Scientist: Which surface does this nanobody cover on its target, the Termititenax ATP synthase F1 complex delta/epsilon subunit N-terminal domain-containing protein?

The target sequence: MKCTLVSATEQQIETEITGIFVQAVNGELGVLTGHQPLIAKLKDNSAVRLETAAPAPKIYTVGANSFLQFAGGAAVILTQSFALKVQ

The starting binder: QVQLVESGGGLVQAGGSLRLSCAASGSISSYAFRGWYRQAPGKQRELVAVILIFGFRLYADSVEGRSTISSDNAKNTVYLQLSSLKPEDTAVYYCNALQEDPDDPDRATRYWGQGTQVTVSS

Modelled complex:
Amino acid sequence: MKCTLVSATEQQIETEITGIFVQAVNGELGVLTGHQPLIAKLKDNSAVRLETAAPAPKIYTVGANSFLQFAGGAAVILTQSFALKVQ
Amino acid sequence: QVQLVESGGGLVQAGGSLRLSCAASGSISSYAFRGWYRQAPGKQRELVAVILIFGFRLYADSVEGRSTISSDNAKNTVYLQLSSLKPEDTAVYYCNALQEDPDDPDRATRYWGQGTQVTVSS
């Protein structure tokens, strides 16, 4: 599956994602390939973990007003800001 | 390529209402999202409201309960109704849309309008 992160000024596309794990305001949730359509509000300054076939996941921090949309095998994360967490 | 043109901005008294329009040069109803951002002087551009795939509508906390986003897909137009306006709603309002490329999973195209000024006086 594909995940596109967007802010007002930037976008980043992550491909070949096997799982998306987010901190929704009502609890953690994971999205795998084939998940039903969903929309979730994310906690401010929370982590988004993107798993692939590679051993190490990619982890982003998302800022204020963050939402996850998942439909049709594609995820979009709308946020005020995002940054890849440096290991 | 789609062009987006905003209209409906202007000067309004606090407590008033405005309806903003974003006319697209082609259909955007199948895009990943379409909606509105705003930027006040000296501040970061921020999300206001968006229509997502399947027609789901989301609002930023600052405008929830005071705004309604809608679309007329036959006219390729997205509307933002703002009510109970406050001086802090003063900003340039920008239409935005994100198109996922159906032939290239590594591409998504972001479109912006030129903006329309909304000024709320006390």

Colleague: It covers a largely hydrophobic face of strands, bordered by loops and polar residues. Numbering is sequential along each chain. All structures and binding outcomes here are computed predictions, not measurements.

Scientist: The first candidate combines F33L in CDR1, L58E in CDR2 and D106E in CDR3. Binder F33 rests on target V6, V76 and L78, L58 meets target F67, and D106 grazes target I13 and T15. True or false: these edits would favor binding.

Colleague: True, as predicted, and this becomes the current lead. L33 keeps target V76 and L78 but loses V6, E58 stays on F67, and E106 settles against T15. Binder A32 loses its backbone hydrogen bond to target Q69. No single edit can take the credit.

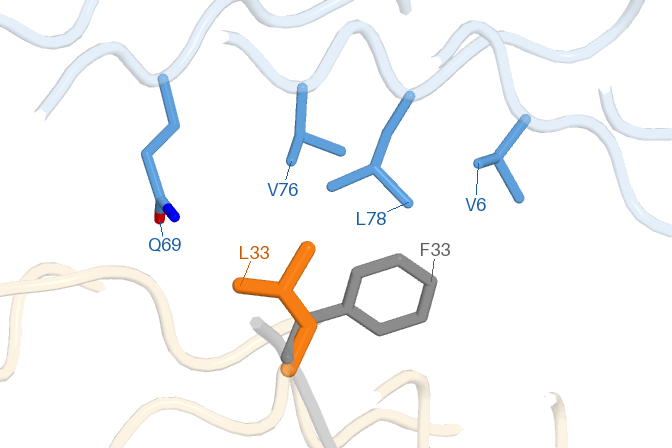
F33L beside target V6, Q69, V76 and L78, with the old side chain gray, the new one orange and target residues blue. These views use one predicted model apiece and draw its polar contacts as dashes; the text counts only contacts that most of the models share.

Scientist: Next come I53V and F56W in CDR2, with A108P in CDR3. I53 and F56 touch target I39, I53 also meets Q69, and A108 has a backbone hydrogen bond to target Q11. Is the binder likely to be stickier?

Colleague: No, it is predicted to be less sticky. V53 trades target I39 for A71, W56 adds L38, and P108 adds I13. Shortening residue 53 may cost useful packing, but the edits aren't separated.

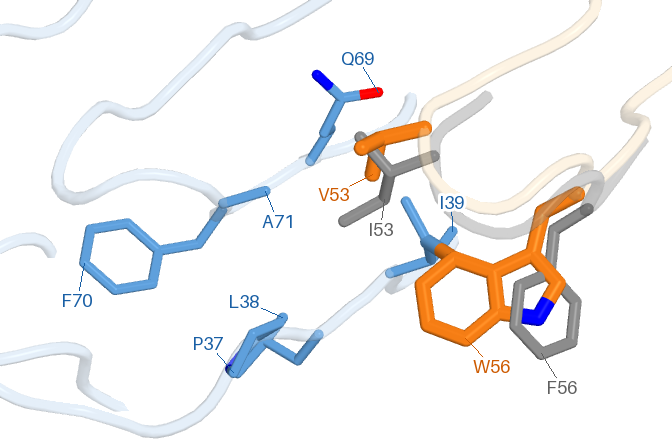
I53V and F56W with target L38, I39, Q69 and A71.

Scientist: Binder F56 lies against target I39. Hypothetically, would F56Y alone make binding worse or better?

Colleague: Neither, by prediction, so F56 stays. Tyrosine keeps the same contact, suggesting that the ring does the work and the hydroxyl is tolerated.

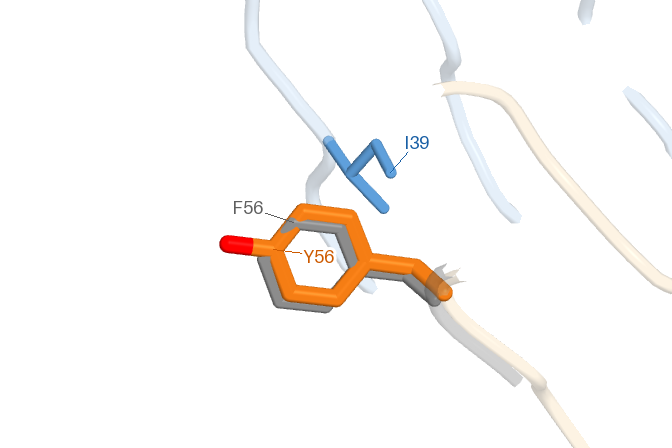
F56Y beside target I39.

Scientist: In CDR3, R110 hydrogen-bonds to the backbone of target S7 and A8 and leans on A8. Which way does binding move with R110Q?

Colleague: Upward: predicted binding improves, and the edit joins the current lead. Q110 keeps the bond to target S7 and exchanges the A8 contacts for packing against V6. A shorter, neutral amide probably suits this hydrophobic border while still donating a hydrogen bond.

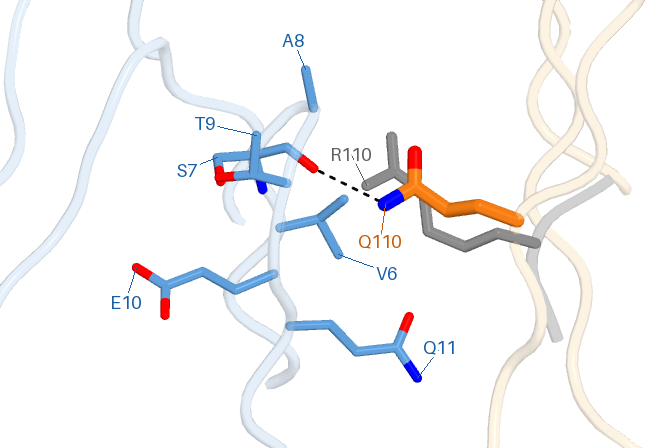
R110Q with target V6, S7 and A8.

Scientist: Nearby, binder R107 only brushes target I13. Does R107L compromise binding?

Colleague: No, it is predicted to match the current lead, which keeps R107. Leucine also just skims I13, so this side chain probably contributes little.

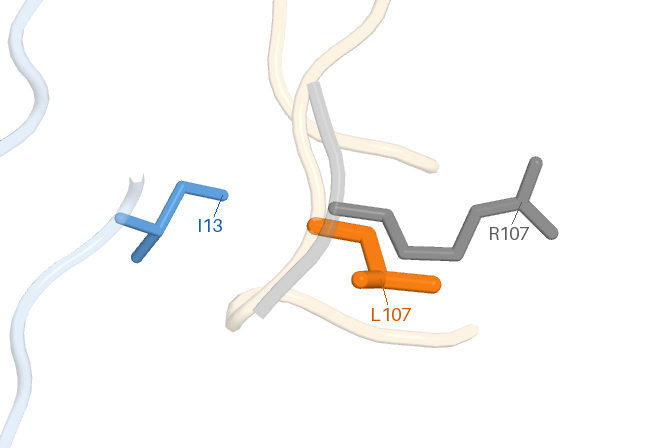
R107L near target I13.

Scientist: Binder A108 has that backbone bond to target Q11. True or false: A108D would favor binding.

Colleague: False; predicted binding is about the same, so A108 stays. Aspartate keeps the bond and adds a salt bridge to target K2 and a hydrogen bond to T4. The cost of stripping water from the charge may cancel those gains.

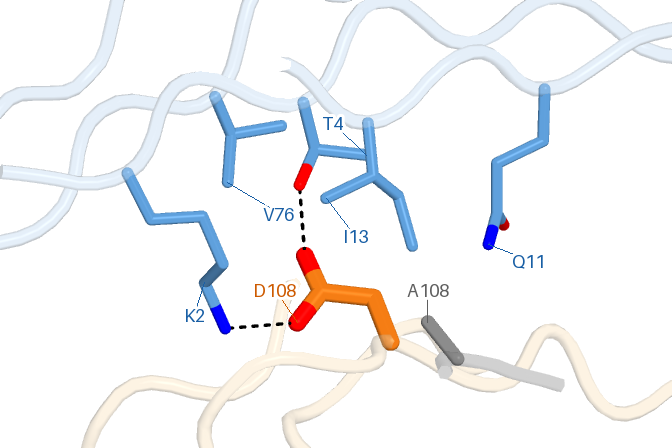
A108D with target K2, T4 and Q11.

Scientist: Take F56L, Y59N and R107M together. F56 sits on target I39, Y59 in CDR2 grazes target N65 and F67, and R107 grazes I13. Is this candidate likely to be stickier?

Colleague: No, less sticky in the prediction. L56 still meets target I39, N59 remains marginal, and M107 gains a backbone bond to target K2. Losing aromatic rings may matter, but the contacts don't explain the decline.

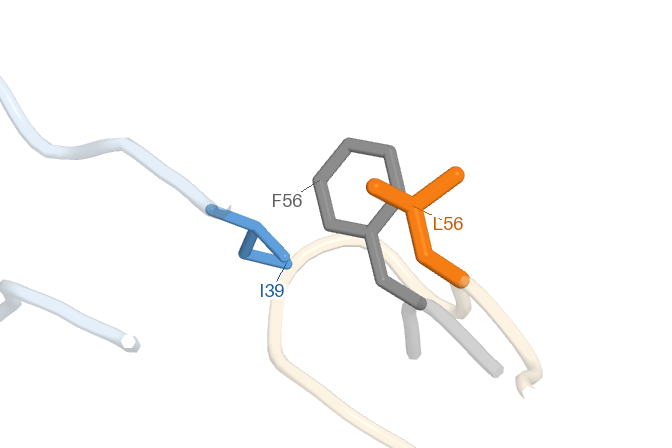
F56L beside target I39.

Scientist: L52 in CDR2 also touches target I39. Would L52I make binding worse or better?

Colleague: Far worse, the prediction says. I52 keeps target I39 and adds Q69, so lost contacts aren't the explanation. Branching next to the backbone may fit this spot poorly.

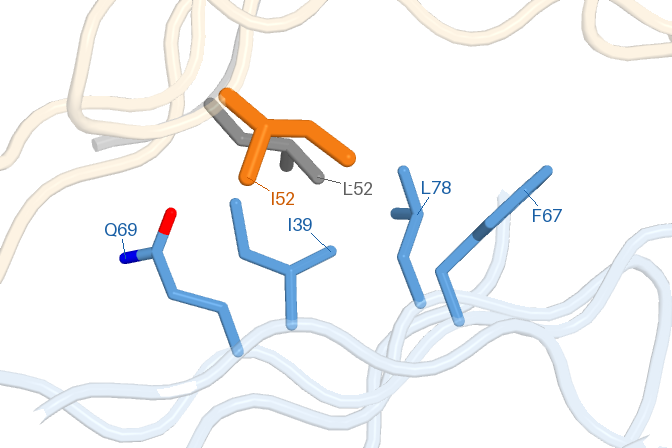
L52I among target I39, F67, Q69 and L78.

Scientist: Binder E58 rests on target F67. In which direction does E58D move binding?

Colleague: Downward: predicted binding deteriorates. D58 keeps F67 and forms a salt bridge with target K41, but binder D61 loses its own bridge to that lysine. The shorter acid may simply displace an existing partner.

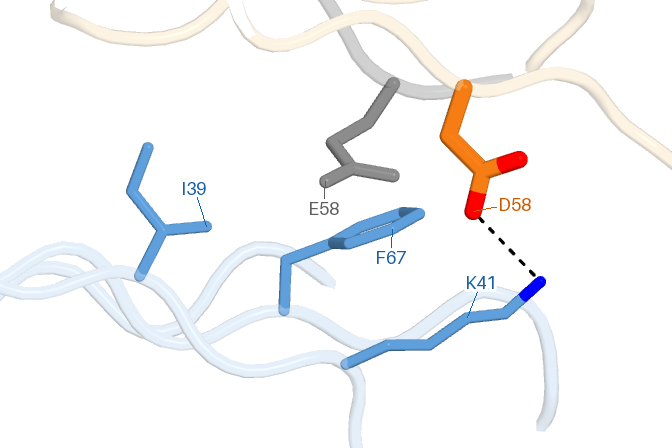
E58D with target I39, K41 and F67.

Scientist: Back at binder L52, against target I39, does L52Y compromise binding?

Colleague: Yes, the predicted loss is large. Tyrosine touches target I39 and Q69, just as isoleucine does. Since both an isomer and a bulky ring fare badly, leucine's particular shape seems to matter.

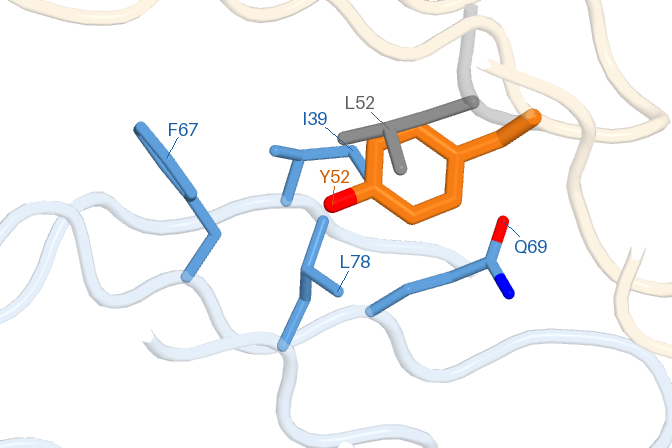
L52Y among target I39, F67, Q69 and L78.

Scientist: Now consider L52E, F56L and Y59N. L52 and F56 share target I39, while Y59 hardly reaches target N65 and F67. True or false: this set would favor binding.

Colleague: False; it is expected to disfavor binding. E52 leaves target I39, and binder I53 loses its hold on target Q69, although L56 adds target L38 and N59 makes a backbone bond to K41. A charge at 52 plausibly suits the hydrophobic patch poorly, though the other edits may contribute.

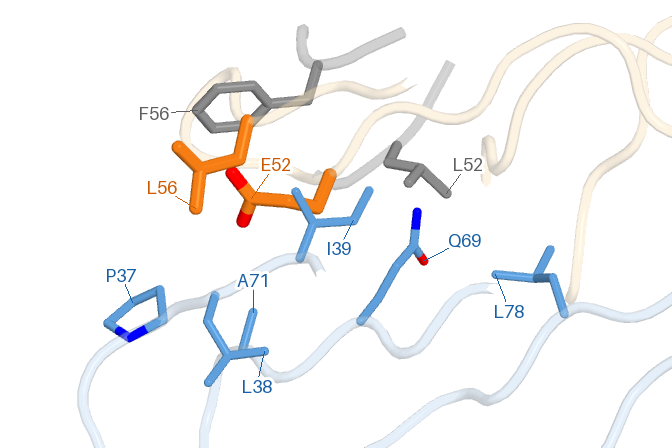
F56L and L52E with target L38, I39, Q69 and A71.

Scientist: In the current lead, L33 touches target V76. Is the reversion L33F likely to make the binder stickier?

Colleague: Yes, it is predicted to be stickier, and it is carried forward. F33 spans target V6, V76 and L78, and binder A32 regains its backbone bond to target Q69. The broad ring probably covers this patch more fully, which suggests the first candidate improves despite F33L.

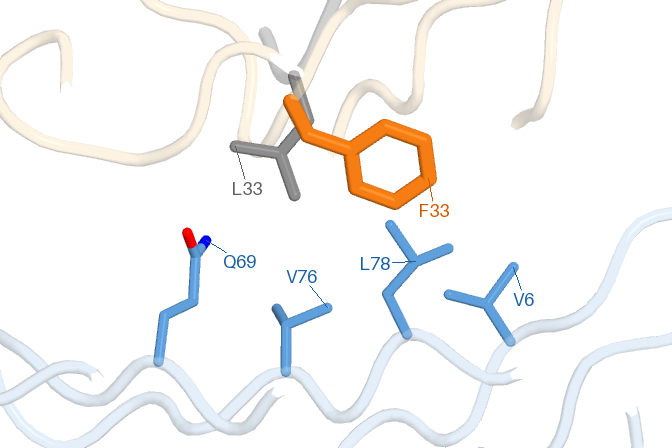
L33F beside target V6, Q69, V76 and L78.

Scientist: Binder I53 contacts target I39 and Q69, with a backbone bond to the latter. Would I53Q be worse or better for binding?

Colleague: Worse, as modelled. Q53 keeps the Q69 contacts but swaps target I39 for A71, as valine does. Isoleucine's hydrophobic reach toward I39 seems useful.

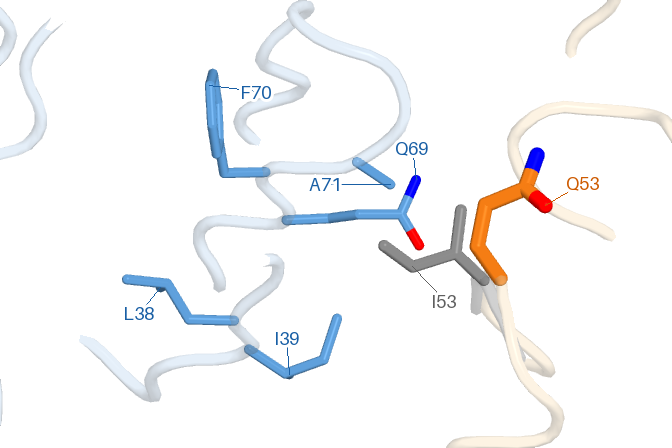
I53Q with target I39, Q69 and A71.

Scientist: F54 in CDR2 lies across target P37 and A71. Which way does F54I shift binding?

Colleague: Sharply downward in the prediction. I54 makes no lasting contact with the target. Aromatic rings stack well on proline, and isoleucine probably lacks the reach and flat face.

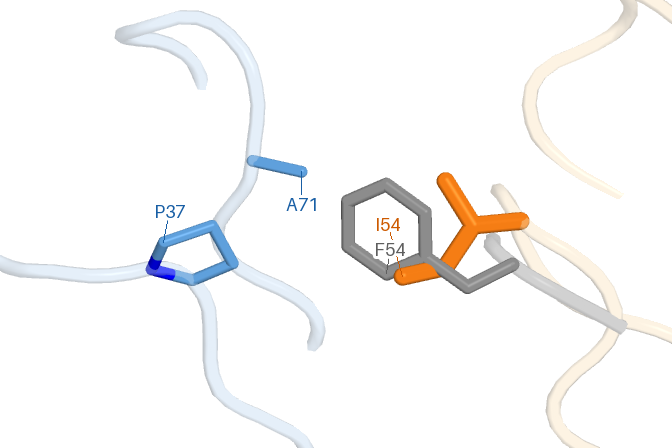
F54I near target P37 and A71.

Scientist: What about A32Y in CDR1, with L52F and E106D? A32 has its backbone bond to target Q69, L52 touches target I39 and Q69, and E106 skims I13 and T15. Do these edits compromise binding?

Colleague: Yes, computed binding weakens. Y32 adds target K2 and V76, F52 adds F67 and L78, and D106 rests on T15, but binder I53 loses target I39. The ring at 52 may crowd its neighbor, though its effect isn't isolated.

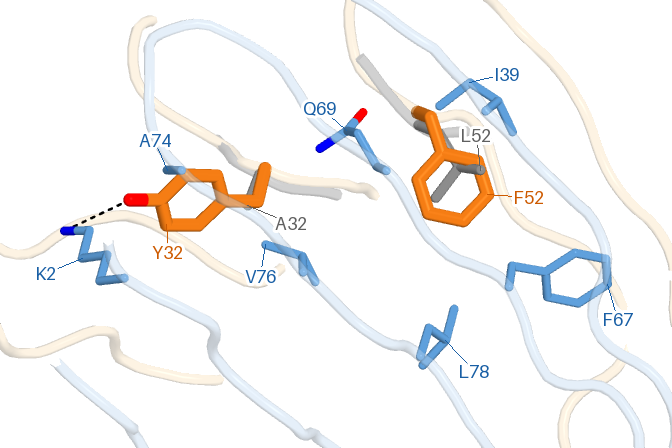
L52F and A32Y with target K2, I39, F67, Q69, V76 and L78.

Scientist: Consider V50F, L52S and F54Y, all in CDR2. V50 touches target L78, L52 meets I39 and Q69, and F54 covers P37 and A71. True or false: these would favor binding.

Colleague: False; predicted binding is far worse. F50 adds target I39 and F67, S52 hydrogen-bonds to Q69 but leaves I39, and Y54 keeps its partners. Binder I53 no longer packs against target I39 or Q69. Losing leucine may unsettle this cluster, but any of the edits could contribute.

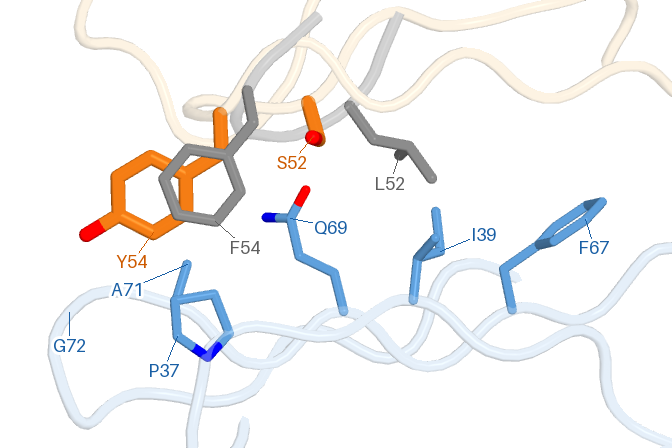
F54Y and L52S with target P37, I39, Q69 and A71.

Scientist: Which design comes out best overall?

Colleague: The one carrying L58E, D106E and R110Q, with F33 restored. It is predicted to bind far better than the start, and its modelled interface is confident.

Its sequence: QVQLVESGGGLVQAGGSLRLSCAASGSISSYAFRGWYRQAPGKQRELVAVILIFGFREYADSVEGRSTISSDNAKNTVYLQLSSLKPEDTAVYYCNALQEDPDDPERATQYWGQGTQVTVSS

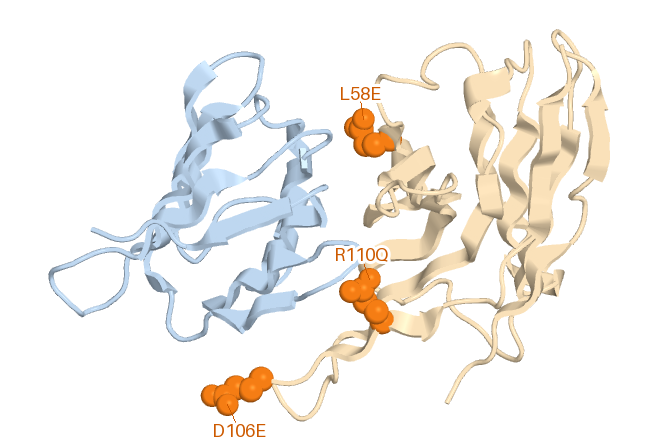
The whole final complex, with the target pale blue, the binder pale orange and side chains that differ from the start as orange spheres.

Scientist: So what does this target want from a binder?

Colleague: The predictions favor closely fitted hydrophobic side chains: binder F33 over target V6, V76 and L78, binder L52 and I53 against target I39 and Q69, and binder F54 on target P37 and A71. Binder position 56 accepts phenylalanine or tyrosine.

At the edges, they favor neutral glutamine at 110 beside target V6 and S7, and glutamate over aspartate at 58, leaving binder D61 paired with target K41. Binder E106 is retained, though its own contribution is unknown, and positions 107 and 108 tolerate some change. The predictions argue against replacing L52, removing the rings at 33 and 54, or making 53 polar, even when the edit brings new contacts.